# Fitting a nanobody to a four-helix bundle

How do you grip a surface that mixes greasy side chains with charged and polar ones? Burying hydrocarbon is favorable, but every polar group taken out of water needs a new partner. That is the problem posed by our target, a four-helix bundle protein from Sphingobacteriaceae.

The target sequence, possibly one domain of the protein: MSRLKADENPIVLKTFSFAVNAAKYCQVLQKSKDFPLANQLFKSSTSIGANVREAQNAESKADFIHKFKIAIKEVDETEYWLALCKELHNHSELPALNEQLIEIQKIINKIISTSKKA

The starting nanobody: QVQLVESGGGSVQAGGSLRLSCAASGSTSSIVIVGWFRQAPGKEREGVAALIVDVLSAYYANSVKGRFTVSLDNAKNTVYLQMNSLKPEDTALYYCAADGDMTGWLLDVEQYNYWGQGTQVTVSA

Co-folded model of the target and the binder:
């Protein structure tokens, strides 16, 4: 998609990379027959990047902050699902996914805090 | 106090490229956002690109997306604007701007307190 290649914004690239890797891990969960957890993880993990991408079209500071706040909510939810994956399956893919998510969390939190400064 | 000095302007034919530099000095650790603006004759100054410095998060006006790229050399306290596929419509005086917080929108002129003197870019058909 030309929009993905035209992103000079690192958070857009990083959240897309995470979504791809999380989706691949969801296939591992399906092979372990944990379809409910695969579905929840897939939805939350891919929603992070979707909301970050929507923020690129923001027309105001308020809209910008709102989209990133939705994205950080999805980060928090994804963290919870990955914690469940660790407790129930402890798959070898999980450390790399958690590392990616922590980096994304830090970036989004910094964007939000910078945008809220008076 | 922050001082900004732009350089790299010049004349180029349509389709060409230029790289603008914005060297920052003074209390540069206080800079949170940097913006590039331009003003064509008879027009108002408009936002072109902006960068949230700490996270390297870049934003562009629709008219330049895919053609312009902002980047940072932190060791040199210098922000760059790489301008590719230039058009006659890109002809303008280009300004670098900076601020210590984001109280408004990144591409709004009124967001920024520190400004350079500008560098001229002329794109001939």

Every structure and binding outcome here is a prediction drawn from a modelled interface, not a measurement. Residues are numbered sequentially along each chain, rather than by an antibody scheme. Each step mutates the incumbent, the best design so far, and is judged against it.

## 1. T103R

Can you tell me whether T103R, in CDR3, improves or worsens binding? It is predicted to improve it.

Threonine and arginine both hydrogen-bond through their backbone to target Lys61 and rest against target Ala118. Arginine adds length and positive charge, but the unchanged contacts leave the gain unexplained. We carry Arg103 forward.

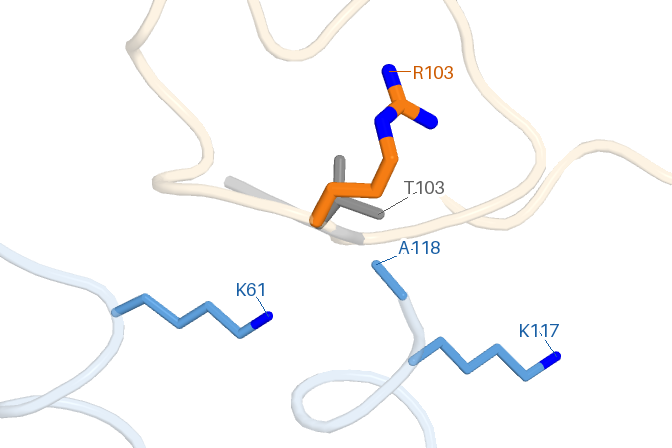
T103R beside target Lys61, Lys117 and Ala118, with the old side chain gray, the new one orange and target residues blue. Throughout, dashed lines are the polar contacts of just the one model drawn; the text goes by what most predictions agree on, which may be fewer bonds.

## 2. Y59L

Does Y59L, in CDR2, improve complementarity at the interface? No, predicted binding worsens greatly.

Tyr59 lies against target Gln56 and Phe64, whereas the leucine variant cannot be placed reliably. A smaller, branched side chain may be a poor substitute for the ring in these surroundings. The incumbent stays.

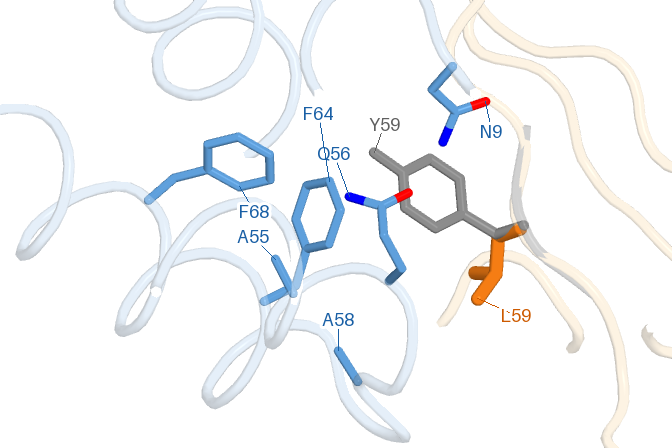
Y59L laid onto the earlier design's pose, near target Gln56, Phe64 and Phe68.

## 3. M102F

What does M102F, in CDR3, do to the interaction? It loosens it severely in the model.

Met102 touches target Phe64 and Ser115, and its backbone hydrogen-bonds to target Lys61. With phenylalanine, no dependable binding arrangement emerges. Perhaps a flexible chain fits where a rigid ring cannot. We keep methionine.

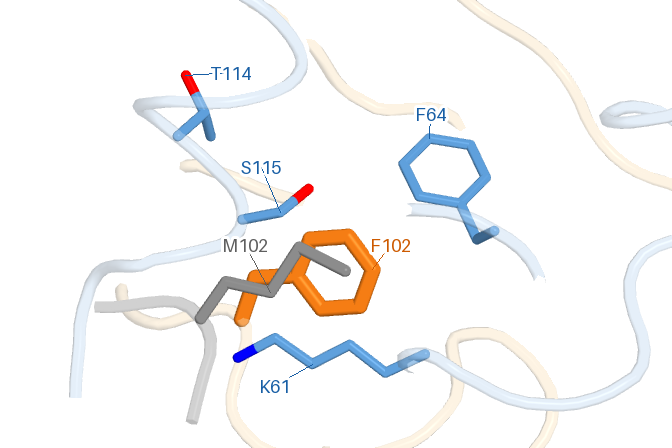
M102F among target Lys61, Phe64, Thr114 and Ser115.

## 4. Y59F

In which direction does Y59F push binding? Steeply downward, by prediction.

Only a hydroxyl is removed from the ring that meets target Gln56 and Phe64, yet the nanobody's placement becomes uncertain. Tyr59 shows no hydrogen bond to the target in this incumbent, so its contacts do not explain the loss. Tyrosine stays.

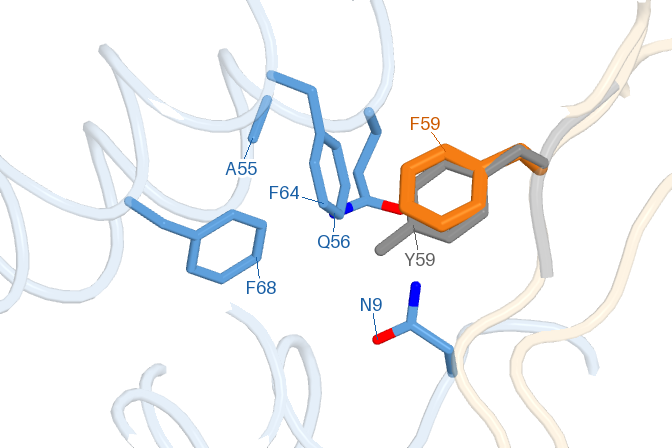
Y59F near target Gln56, Phe64 and Phe68.

## 5. D54S

Is binding impaired by D54S, in CDR2? Yes, it is predicted to be badly impaired.

Asp54 sits against target Lys110 and forms a salt bridge with it. Serine is shorter and neutral, and the variant finds no convincing position on the target. Losing the charge pair is the likely cause, and we keep the incumbent.

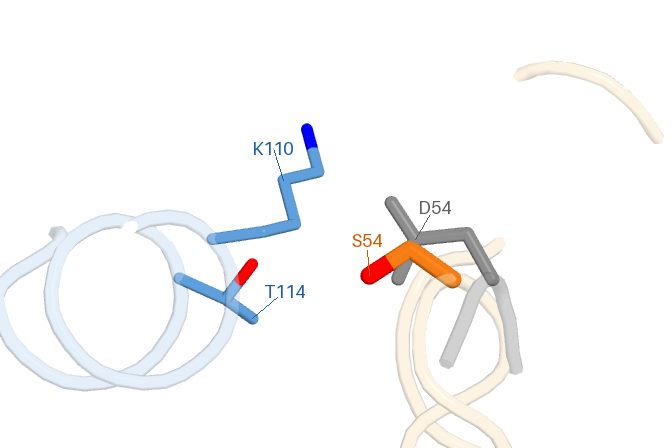
D54S laid onto the earlier design's pose, beside target Lys110 and Thr114.

## 6. R103K

Does R103K improve or worsen binding? It worsens it in the model.

Lysine keeps the positive charge and the contact with target Ala118, but the backbone hydrogen bond to target Lys61 disappears. Charge alone seems insufficient, and the side chain may influence how the loop's backbone sits. Arg103 remains.

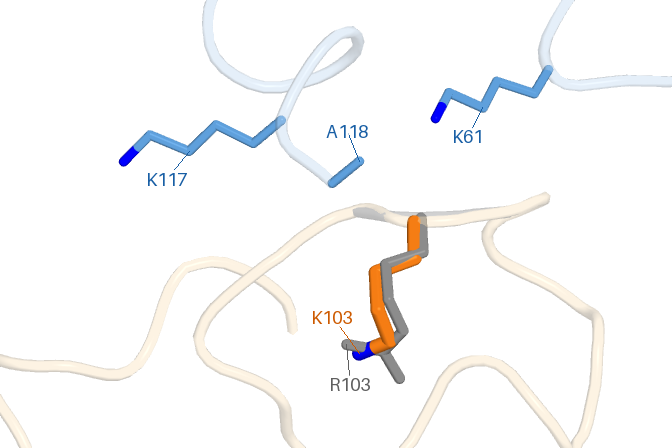
R103K with target Lys61, Lys117 and Ala118.

## 7. S57F

Does S57F, in CDR2, make the surfaces more complementary? Yes, predicted binding improves.

Ser57 only grazes target Asn9 and Ile11. Phenylalanine settles against both and reaches target Gln56, Phe64 and Phe68, plausibly filling a partly aromatic hollow.

Other binder residues adjust. Tyr59 leaves target Phe64 and hydrogen-bonds to the backbone of target Ala58, while framework Lys65 bonds to the backbone of target Gln56. Phe57 joins the incumbent.

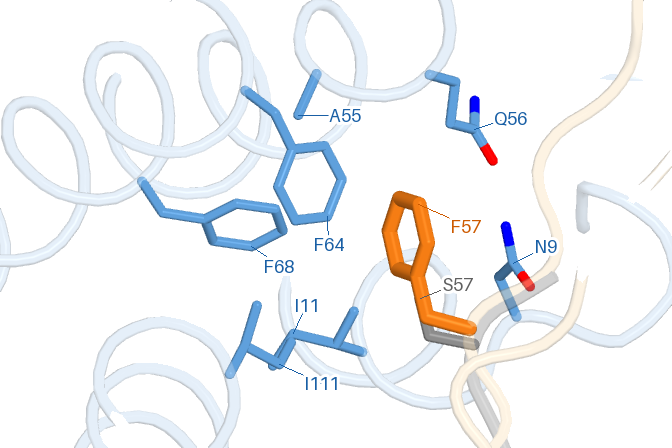
S57F among target Asn9, Ile11, Gln56, Phe64 and Phe68.

## 8. F57T/D101A

Can you say what F57T/D101A does to the interaction? It is expected to loosen it greatly.

Thr57 merely brushes target Asn9, Ile11 and Ile111, giving up the ring's broad packing. In CDR3, Asp101 had skimmed target Lys117, and Ala101 now leans on target Ala118. The missing ring is a plausible culprit, but neither mutation is tested alone. Both are discarded.

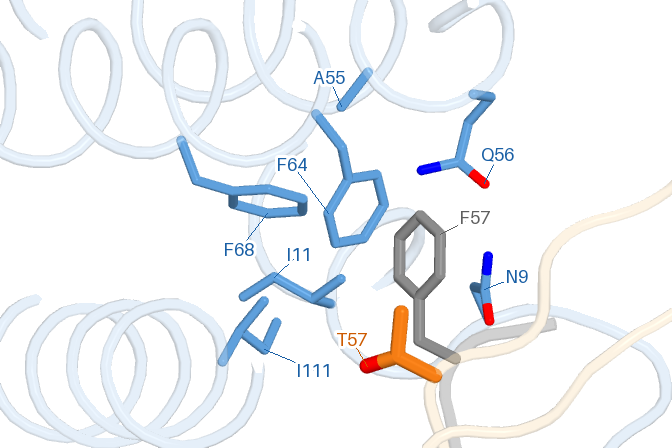
F57T with target Asn9, Ile11, Phe64, Phe68 and Ile111.

## 9. F57Y

Which way does F57Y move binding? Downward, the model says.

Tyrosine still meets target Asn9, Ile11, Phe64 and Phe68, but loses target Gln56. Its hydroxyl may crowd the hollow or be buried without a good partner. We keep Phe57.

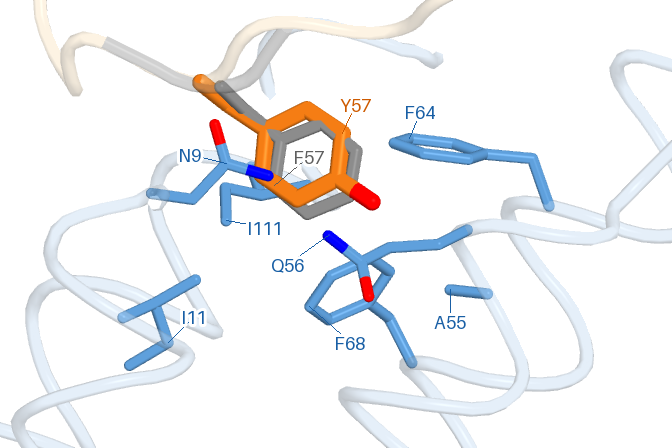
F57Y among target Asn9, Ile11, Gln56, Phe64 and Phe68.

## 10. G104D/W105M

Is binding impaired by G104D/W105M, in CDR3? Yes, heavily, by prediction.

Trp105 spreads across target Ala58, Glu59, Ser60, Lys61 and Phe64, of which methionine retains only Ser60. Position 104 hardly reaches target Lys61 as either glycine or aspartate. Elsewhere, binder Thr69 gains packing and a hydrogen bond with target Asp7, while binder Lys65 loses its bond to target Gln56.

Removing the broad indole probably hurts, though replacing a flexible glycine could also strain the loop. The incumbent stands.

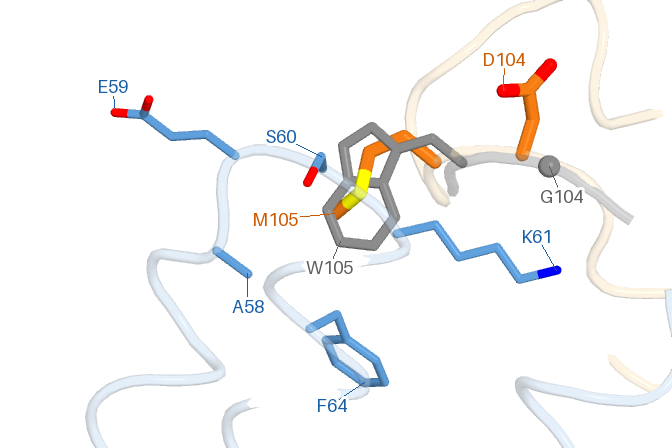
G104D/W105M beside target Ala58, Glu59, Ser60, Lys61 and Phe64.

## 11. D54E

Can you tell me whether D54E helps or harms binding? It is predicted to help.

Both acids lie against target Lys110 and form the salt bridge. Glutamate's extra methylene may let the charges meet more comfortably, although the contacts show no difference. Together with the serine result, this suggests that the position needs a negative charge. Glu54 is carried forward.

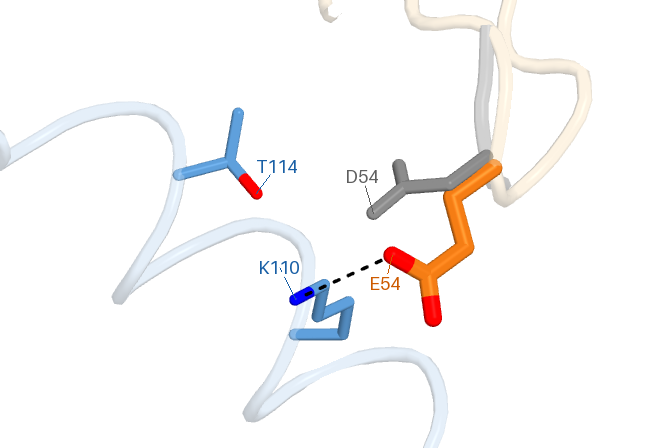
D54E beside target Lys110 and Thr114.

## 12. Y59L/R103H

Does Y59L/R103H improve the fit to the target? Yes, modelled binding improves.

Leu59 trades tyrosine's contact with target Gln56 and hydrogen bond to target Ala58 for packing against target Phe64. His103 keeps arginine's contacts with target Lys61 and Ala118. Binder Phe57 now reaches target Ala55, and binder Trp105 gains packing with target Glu59 and a hydrogen bond to its backbone. Binder Lys65 loses its bond to target Gln56.

Why does leucine fare so differently than in step 2? Phe57 may now supply the aromatic packing this region needs, but Glu54 and His103 are also new, so we cannot assign the credit. Both mutations enter the incumbent.

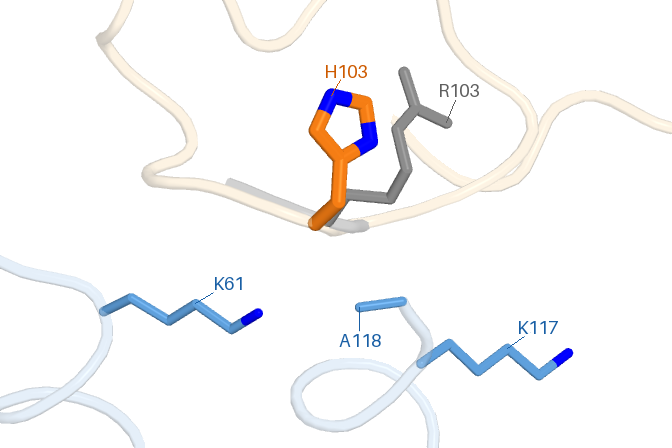
R103H with target Lys61, Lys117 and Ala118.

## 13. L106F

What does L106F, in CDR3, do to the interaction? It loosens it, according to the prediction.

Leu106 has no lasting contact with the target. Phenylalanine reaches target Phe64, while binder Leu59 and Met102 pick up target Gln56 and Thr114, respectively. However, binder Trp105 loses target Phe64 and its hydrogen bond to target Glu59. The new ring appears to compete with a more useful neighbor, so Leu106 stays.

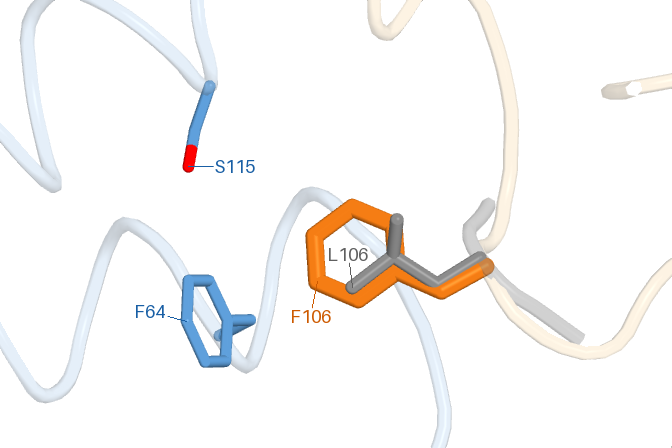
L106F near target Phe64 and Ser115.

## 14. I52M

In which direction does I52M, in CDR2, push binding? Nowhere much; predicted binding stays put.

Methionine keeps isoleucine's contact with target Phe64 and adds target Ile111 and Thr114. Binder Leu59 gains target Gln56, while binder Phe57 loses target Ala55. That loss, or the cost of ordering a flexible chain, may offset the extra packing. We retain Ile52.

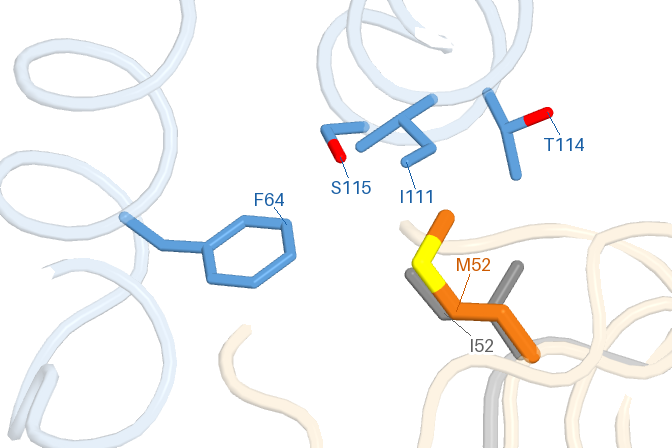
I52M among target Phe64, Ile111, Thr114 and Ser115.

## 15. L59I

Is binding impaired by L59I? No, it is essentially preserved in the model.

Both isomers touch target Phe64, and isoleucine also reaches target Gln56. In this setting, either branching pattern seems to serve. The incumbent keeps Leu59.

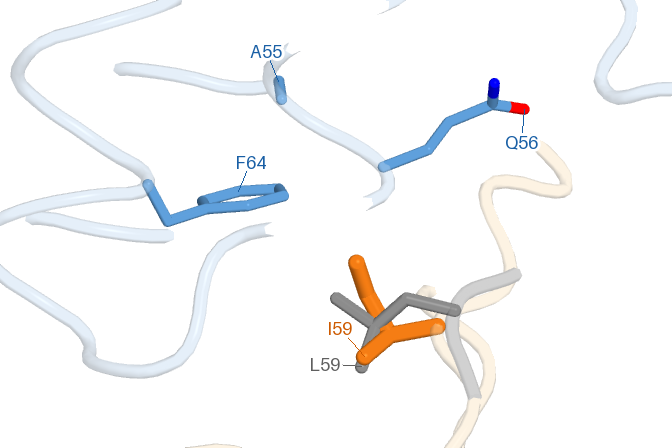
L59I beside target Ala55, Gln56 and Phe64.

## What does this target want?

The best design comes from step 12. It carries D54E/S57F/Y59L/T103H and is predicted to bind far better than the starting nanobody.

Its sequence: QVQLVESGGGSVQAGGSLRLSCAASGSTSSIVIVGWFRQAPGKEREGVAALIVEVLFALYANSVKGRFTVSLDNAKNTVYLQMNSLKPEDTALYYCAADGDMHGWLLDVEQYNYWGQGTQVTVSA

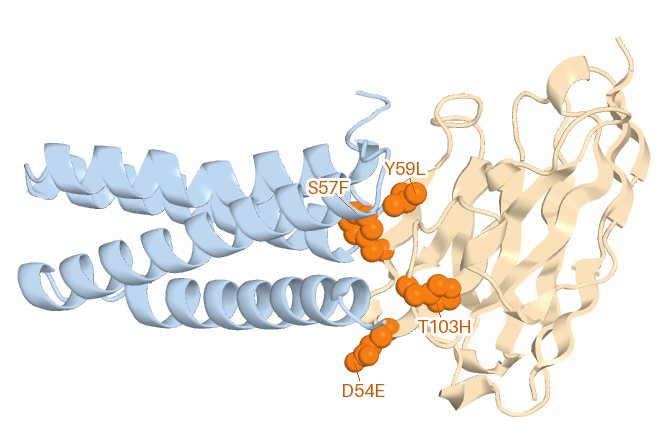
The final complex, with the target pale blue, the binder pale orange and side chains that differ from the start as orange spheres.

The predictions favor a hydrophobic cluster around target Phe64, built from binder positions 52, 57, 59 and 105. Position 57 does best with phenylalanine, a ring without a hydroxyl. Trp105 covers the target's neighboring loop and looks worth keeping, though it is only replaced alongside Gly104. In the final setting, position 52 accepts isoleucine or methionine, and position 59 leucine or isoleucine.

Around that cluster, the models favor an acid at binder position 54, preferably glutamate, to pair with target Lys110. They also favor backbone hydrogen bonds to target Lys61 from a flexible Met102 and from histidine or arginine at 103.

They argue against serine at 54, phenylalanine at 102 or 106, lysine at 103, and replacing Tyr59 while its neighbors are as they began. Above all, they favor judging a side chain in context, since a new contact can cost a neighbor a better one.